Engineer: The target is a VOC domain-containing protein from Deinococcaceae: MIVGLDHVQVCAPAGCEEAARTFFGTFLELPELRKPAPLRPHGGAWFGLPDGRQVHVGVEQAFAPARKAHPCLRCDDLEALTRRAEQFGVACEPDDRLEQRRVYLADPWGNRWEVVEGGHGSEVLLNDE

The starting minibinder is: SEEEIWRAVDAYVEQLRELVADGYSDANLARMARLLRDAARRSESAREYVERVLREVDEERRQ

Co-folded model of the target and the binder:
């Protein structure tokens, strides 16, 4: 049976690797992981998250970003992220319509990324604990 | 859970050793170290293990 989320993938054009390293590595401070040898010829890049999940950037021919579909990441300091986005020239749009604070980022290829504020292991739970 | 923490830590320690062997940048290795510490933060035994591994890697790289 399904036991959890393993990774998310977004796509980007061929040759995306350096821009991915800048956005996910330098800006978001995620380490690039070594891809399995059979997959390296496909291009792209993989990045690690502390909970063992991963972000994959896959090469797609004739790439166009989705208009609404997007992944969501959790961040322990949304103000710091927002300041960093400004420093890097990354589009960052706050959204405070919900109790949990969040922003939306655009990556170099126009993919939308939601980032919610929460500590390590925090979740939006439907219980009163 | 403790099991989930150790699964992530073990996988990322393996990744760290491979990244060092493949000559990934010092900046990327520093990001991996931070990620490992964050992954282990809620387990005392995992934190102790991660710090030992990071010390070993640093000593190897100074040669």

Analyst: All the structures and binding effects we discuss are computed predictions, not measurements.

Engineer: What does the first step, N28S+R41A, do to the binder?

Analyst: In helix 2, N28 rests against target P31 and E32 and hydrogen-bonds to the E32 backbone, while R41 grazes target H120 and G121. The pair is predicted to be very harmful. No reliable bound arrangement emerges. Serine may be too short for that backbone bond, though the swaps are not separated here.

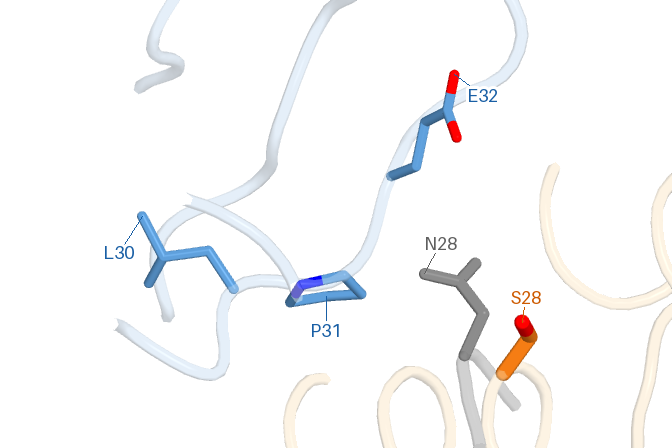
Binder swap N28S beside target L30, P31 and E32, with the old side chain gray, the new one orange and target residues blue. The close-ups each come from a single predicted structure, whose polar contacts are dashed; a bond that most other predictions lack is treated as absent in the text.

Engineer: What about Q15W+R41H?

Analyst: Q15, in helix 1, lies against target L33 and R34 and bonds to the R34 backbone; binder R41 is peripheral. The predicted effect is strongly negative. W15 keeps target L33 but trades R34 for G48, G52 and Q54, and H41 has no lasting contact. Binder Y12 also rearranges, losing target L33 and R53, so the bulky tryptophan may be crowding it.

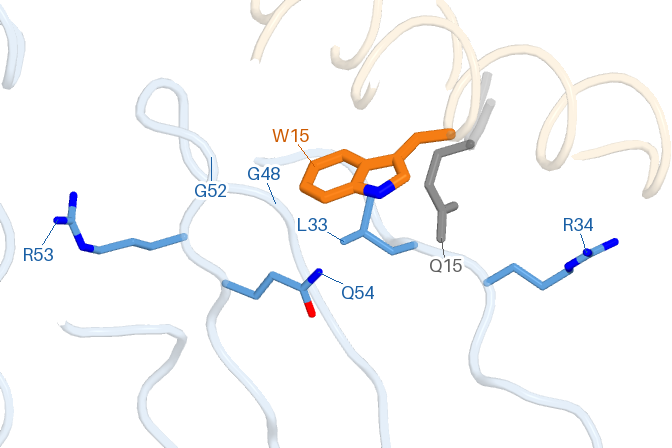
Binder swap Q15W with target L33, R34, G48, G52, R53 and Q54.

Engineer: And N28K alone?

Analyst: This replaces the amide that meets target P31 and bonds to the E32 backbone. The variant is predicted to bind far more weakly, and its placement is uncertain. With serine also disfavored, I infer that the site needs asparagine's particular reach and hydrogen-bonding geometry.

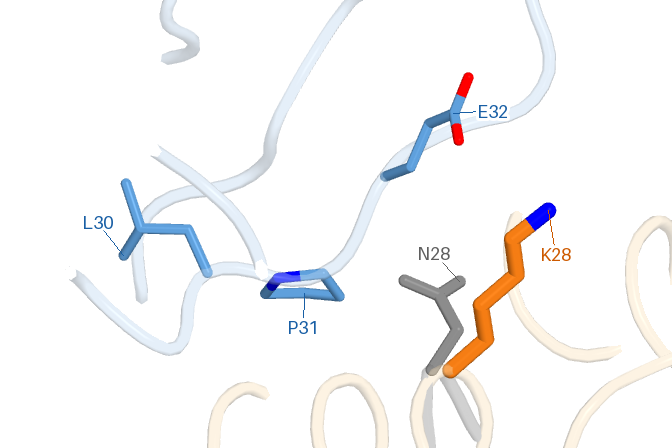
Binder swap N28K, overlaid on the earlier design's pose, with target L30, P31 and E32.

Engineer: How does R42K fare?

Analyst: R42 sits in a binder loop and only brushes target H120 and G121. The swap is predicted to be harmless, with no gain. K42 holds no stable contact, suggesting that this position contributes little. The starting design remains the running best.

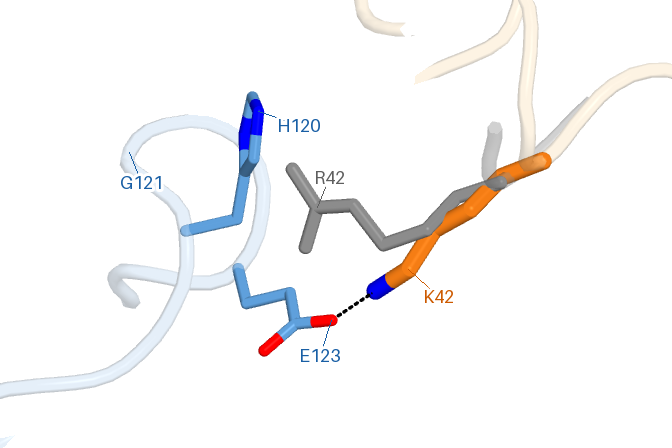
Binder swap R42K near target H120, G121 and E123.

Engineer: What happens with L35F?

Analyst: L35, in helix 2, nestles among target P31, G48, L49 and P50. The swap is predicted to weaken binding greatly. F35 loses G48, and binder Y12 loses its packing against target L33, L49 and G52. The rigid ring probably disturbs a snug patch that the two binder residues share.

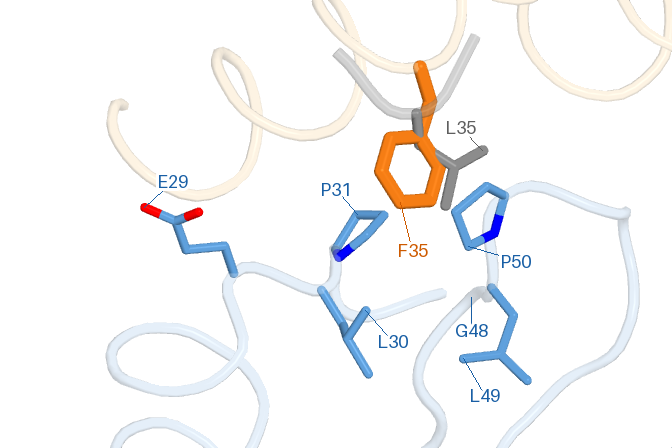
Binder swap L35F with target P31, G48, L49 and P50.

Engineer: And M32E?

Analyst: M32, also in helix 2, leans on target P31. The predicted effect is sharply negative, leaving no dependable model of the complex. Burying a carboxylate against proline's nonpolar ring is likely to be costly.

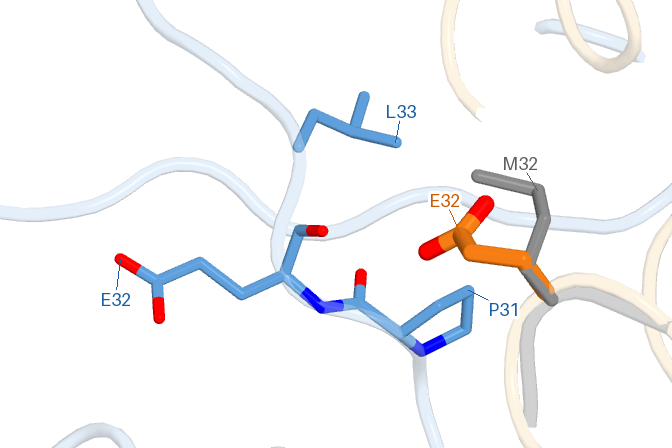
Binder swap M32E, overlaid on the earlier design's pose, with target P31, E32 and L33.

Engineer: What does R41K do?

Analyst: R41 only skims target H120 and G121. Predicted binding is essentially unchanged, so the swap is not kept. K41 finds no steady partner, which hints that the earlier paired losses come mainly from binder positions 28 and 15.

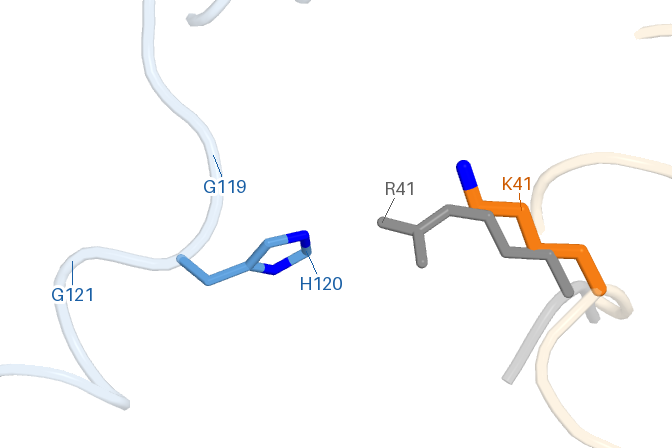
Binder swap R41K near target G119, H120 and G121.

Engineer: How about A11Q+D38L?

Analyst: A11, in helix 1, has no regular target contact, while D38, in helix 2, touches target P50 and H120. The pair is predicted to be helpful and joins the running best. Q11 hydrogen-bonds to target Q54 and the G52 backbone, and L38 rests on P50 alone. The new bonds or a nonpolar partner for proline could each explain the gain.

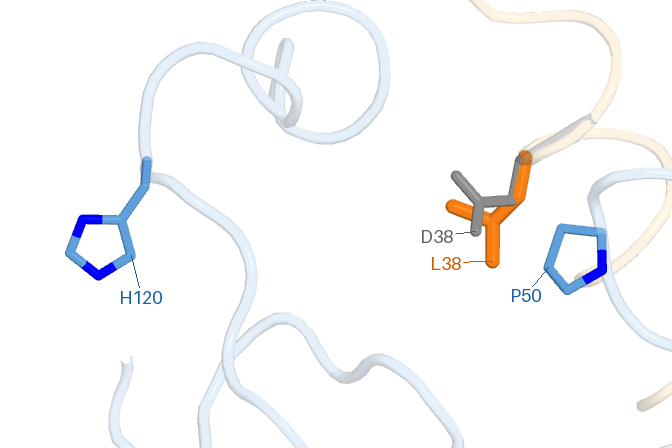
Binder swap D38L with target P50 and H120.

Engineer: What does A8V do on that background?

Analyst: A8, in helix 1, hardly reaches target P50, D51 and G52. The variant is predicted to bind more tightly and becomes the running best. V8 settles against D51 and G52, plausibly filling a gap beside that target loop. The gain comes even though binder Q11 loses its hydrogen bonds and binder Y12 loses target G48.

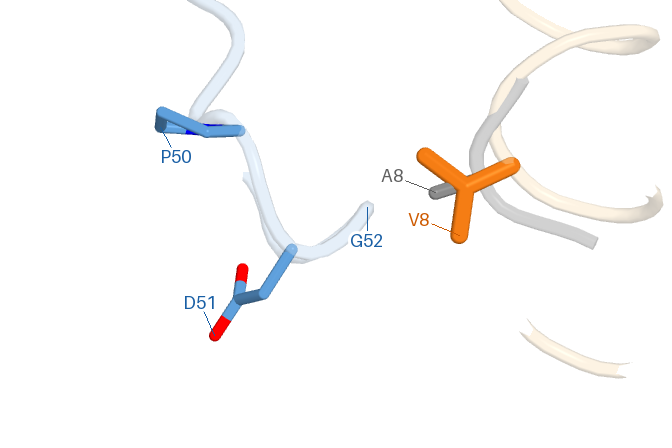
Binder swap A8V with target P50, D51 and G52.

Engineer: And R31K+M32F?

Analyst: R31, in helix 2, lies along target G25, E29, L30 and P31, bonding to T26 and the G25 backbone. M32 touches target P31. Together the swaps are predicted to be very harmful. K31 loses only the T26 bond, while F32 adds target L33. Binder L19, D22 and Y24 lose packing along target E32 to R34, so the ring may be displacing them, though either swap could contribute.

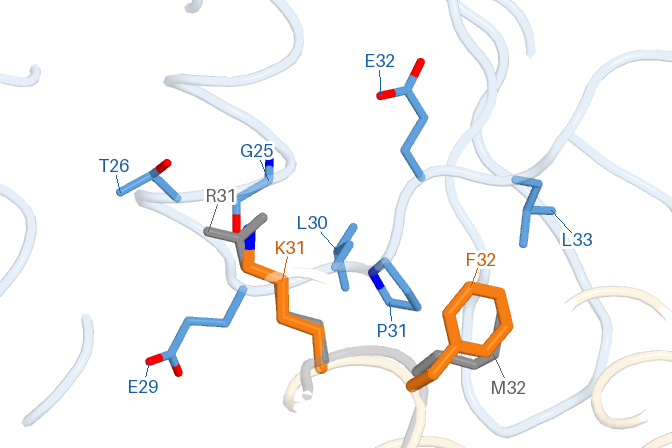
Binder swaps R31K+M32F with target G25, T26 and E29 through L33.

Engineer: What comes of L19Q+Y24W?

Analyst: L19, in helix 1, contacts target L33 and R34, and Y24, in the following loop, contacts target E32. The predicted effect is positive, and both swaps enter the running best. Q19 bonds to the E32 backbone while W24 spreads across E32, L33 and R34, although binder E18 and D22 stop packing against R34. The broad indole may take over leucine's role while glutamine adds a polar anchor, but neither earns separate credit.

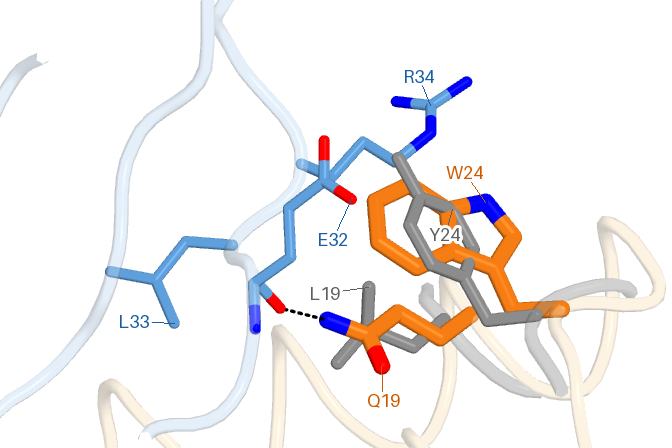
Binder swaps L19Q+Y24W with target E32, L33 and R34.

Engineer: How does M32F+L35F compare?

Analyst: Both old residues touch target P31, and L35 also meets target G48 and L49. This step is predicted to weaken binding substantially. The binder shifts, with both rings on P31 and F35 exchanging G48 for P50. As in the earlier phenylalanine variants, the space seems poorly shaped for aromatic bulk.

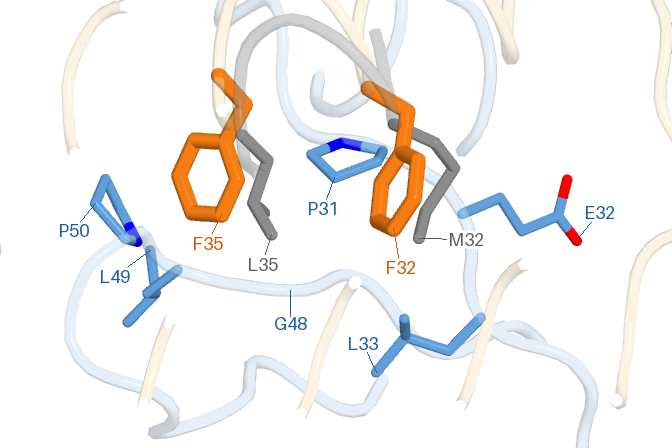
Binder swaps M32F+L35F with target P31 through L33 and G48 through P50.

Engineer: What about Y12F+L38N?

Analyst: Y12, in helix 1, sits against target L33, L49 and G52 and bonds to the L49 backbone; L38 covers target P50. The variant is predicted to bind more weakly. F12 keeps L33 and G52 but loses L49 entirely, while N38 still touches P50. The missing hydroxyl is a likely cause, though a more polar residue at 38 may share the blame.

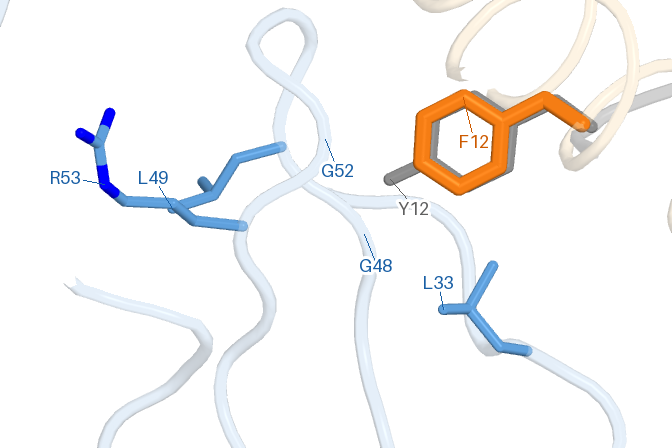
Binder swap Y12F with target L33, G48, L49, G52 and R53.

Engineer: And R31Q+L38A?

Analyst: R31 spans target G25, T26 and E29 through P31, and L38 meets target P50. The predicted effect is large and negative. Q31 keeps only the G25 bond and P31 contact, A38 still reaches P50, and binder N28 slips off P31. The shorter side chains probably cover too little surface.

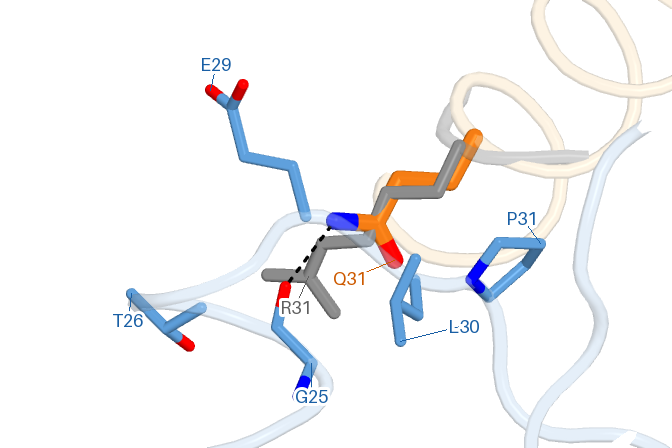
Binder swap R31Q with target G25, T26, E29, L30 and P31.

Engineer: What does I5V+R31V give?

Analyst: I5, in helix 1, has no persistent target contact, whereas R31 bonds to target G25 and T26. The pair is predicted to be highly harmful. V5 remains uninvolved, and V31 touches target E29, L30 and P31 but cannot make those bonds, the likelier source of the loss. Binder N28 again leaves P31, and a new salt bridge from binder R34 to target E29 does not compensate.

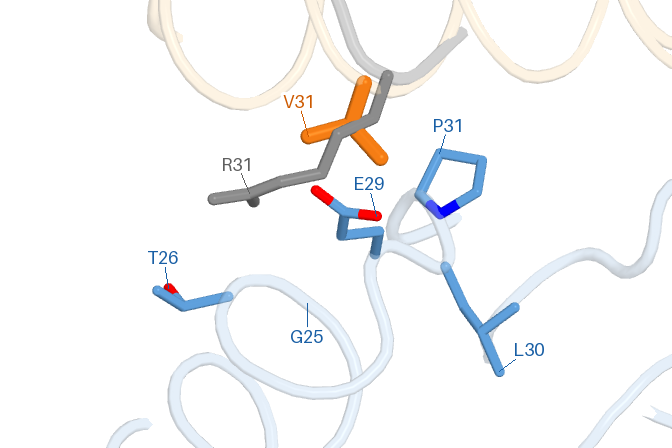
Binder swap R31V with target G25, T26, E29, L30 and P31.

Engineer: How about Y12N+R31Q?

Analyst: Y12 engages target L33, L49 and G52, and R31 engages target G25, T26 and E29 through P31. The swaps are predicted to weaken binding. N12 scarcely reaches L33, while Q31 retains the G25 bond and touches E29 and P31, so lost reach is a plausible cause. The contacts do not explain why this drop is smaller than with R31Q+L38A.

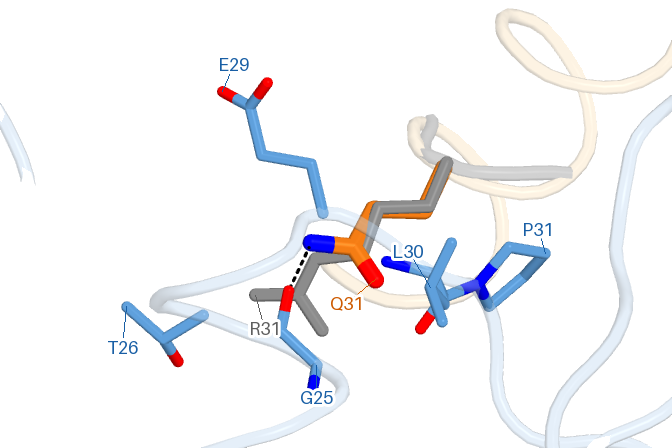
Binder swap R31Q beside target G25, T26 and E29 through P31.

Engineer: What happens with M32Y alone?

Analyst: M32 rests only on target P31. The variant is predicted to bind much more weakly. Y32 adds target L33 and a bond to the E32 backbone, but binder W24 loses target L33 and R34. The ring appears to compete with its neighbor, so extra contacts at one position can cost the interface overall.

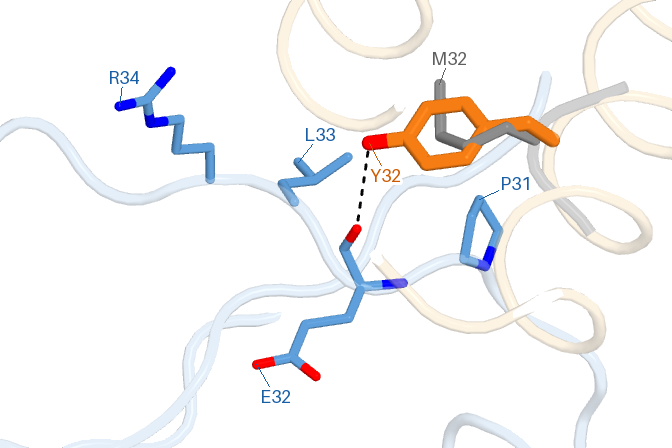
Binder swap M32Y with target P31, E32, L33 and R34.

Engineer: And D22E+L38M?

Analyst: D22, in helix 1, forms a salt bridge with target R34, and L38 lies on target P50. The predicted effect is neutral, so the running best stands. E22 keeps the bridge and, along with binder E18, gains packing against R34, while M38 stays on P50. Both swaps seem to preserve the relevant chemistry.

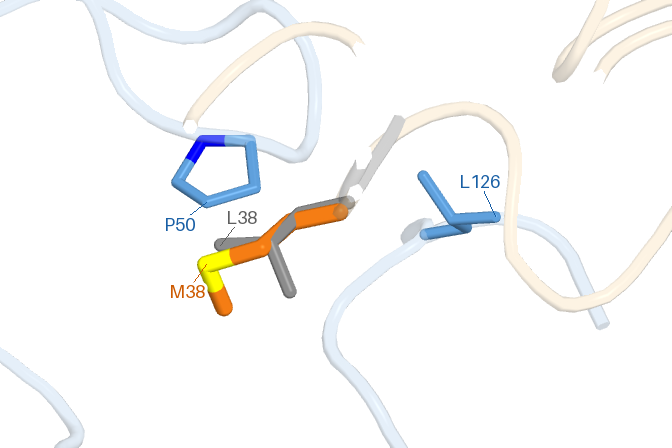
Binder swap L38M with target P50 and L126.

Engineer: What about Q19T+R31E?

Analyst: Q19 bonds to the target E32 backbone, and R31 bonds to target G25 and T26 while lying along E29 through P31. This step is predicted to be very harmful. T19 loses steady contact, E31 keeps P31 but brings negative charge near target E29, and binder N28 loses its packing against P31 and E32. Repulsion and lost hydrogen bonds probably both contribute.

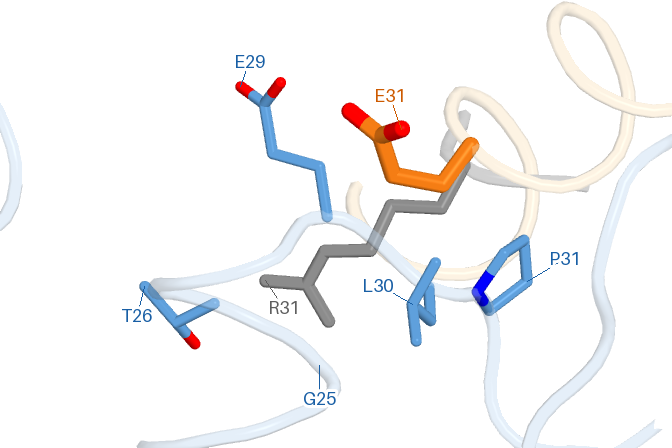
Binder swap R31E with target G25, T26, E29, L30 and P31.

Engineer: Which design comes out best overall?

Analyst: The one carrying A8V+A11Q+L19Q+Y24W+D38L is predicted to bind far more tightly than the start, with a confidently modelled interface. Its sequence is: SEEEIWRVVDQYVEQLREQVADGWSDANLARMARLLRLAARRSESAREYVERVLREVDEERRQ

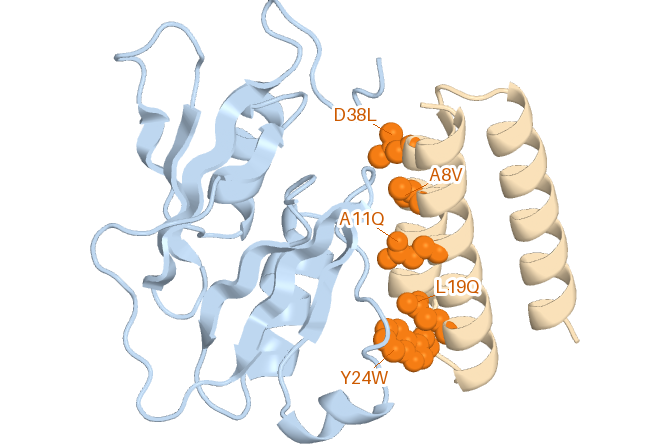
The whole final complex, with the target pale blue, the binder pale orange and side chains that differ from the start as orange spheres.

Engineer: What does this target want from a binder?

Analyst: The predictions favor a close fit to two target loop regions, E29 through R34 and the turn around P50 with its adjoining strands, secured by hydrogen bonds to the target backbone. On the binder, that means tyrosine at 12, glutamine at 15, asparagine at 28 and arginine at 31, although much of that evidence comes from paired swaps.

Around those anchors, they favor valine at 8, methionine at 32, leucine at 35, and glutamine at 19 together with tryptophan at 24. Leucine or methionine at 38 suits target P50, and an acidic residue at 22 suits target R34. Binder Q11 is carried along without a lasting contact, and positions 41 and 42 tolerate lysine.

The predictions argue against aromatic rings at binder positions 15, 32 and 35, negative charge at 31 or 32, and replacements that give up the anchors' reach or hydrogen bonds.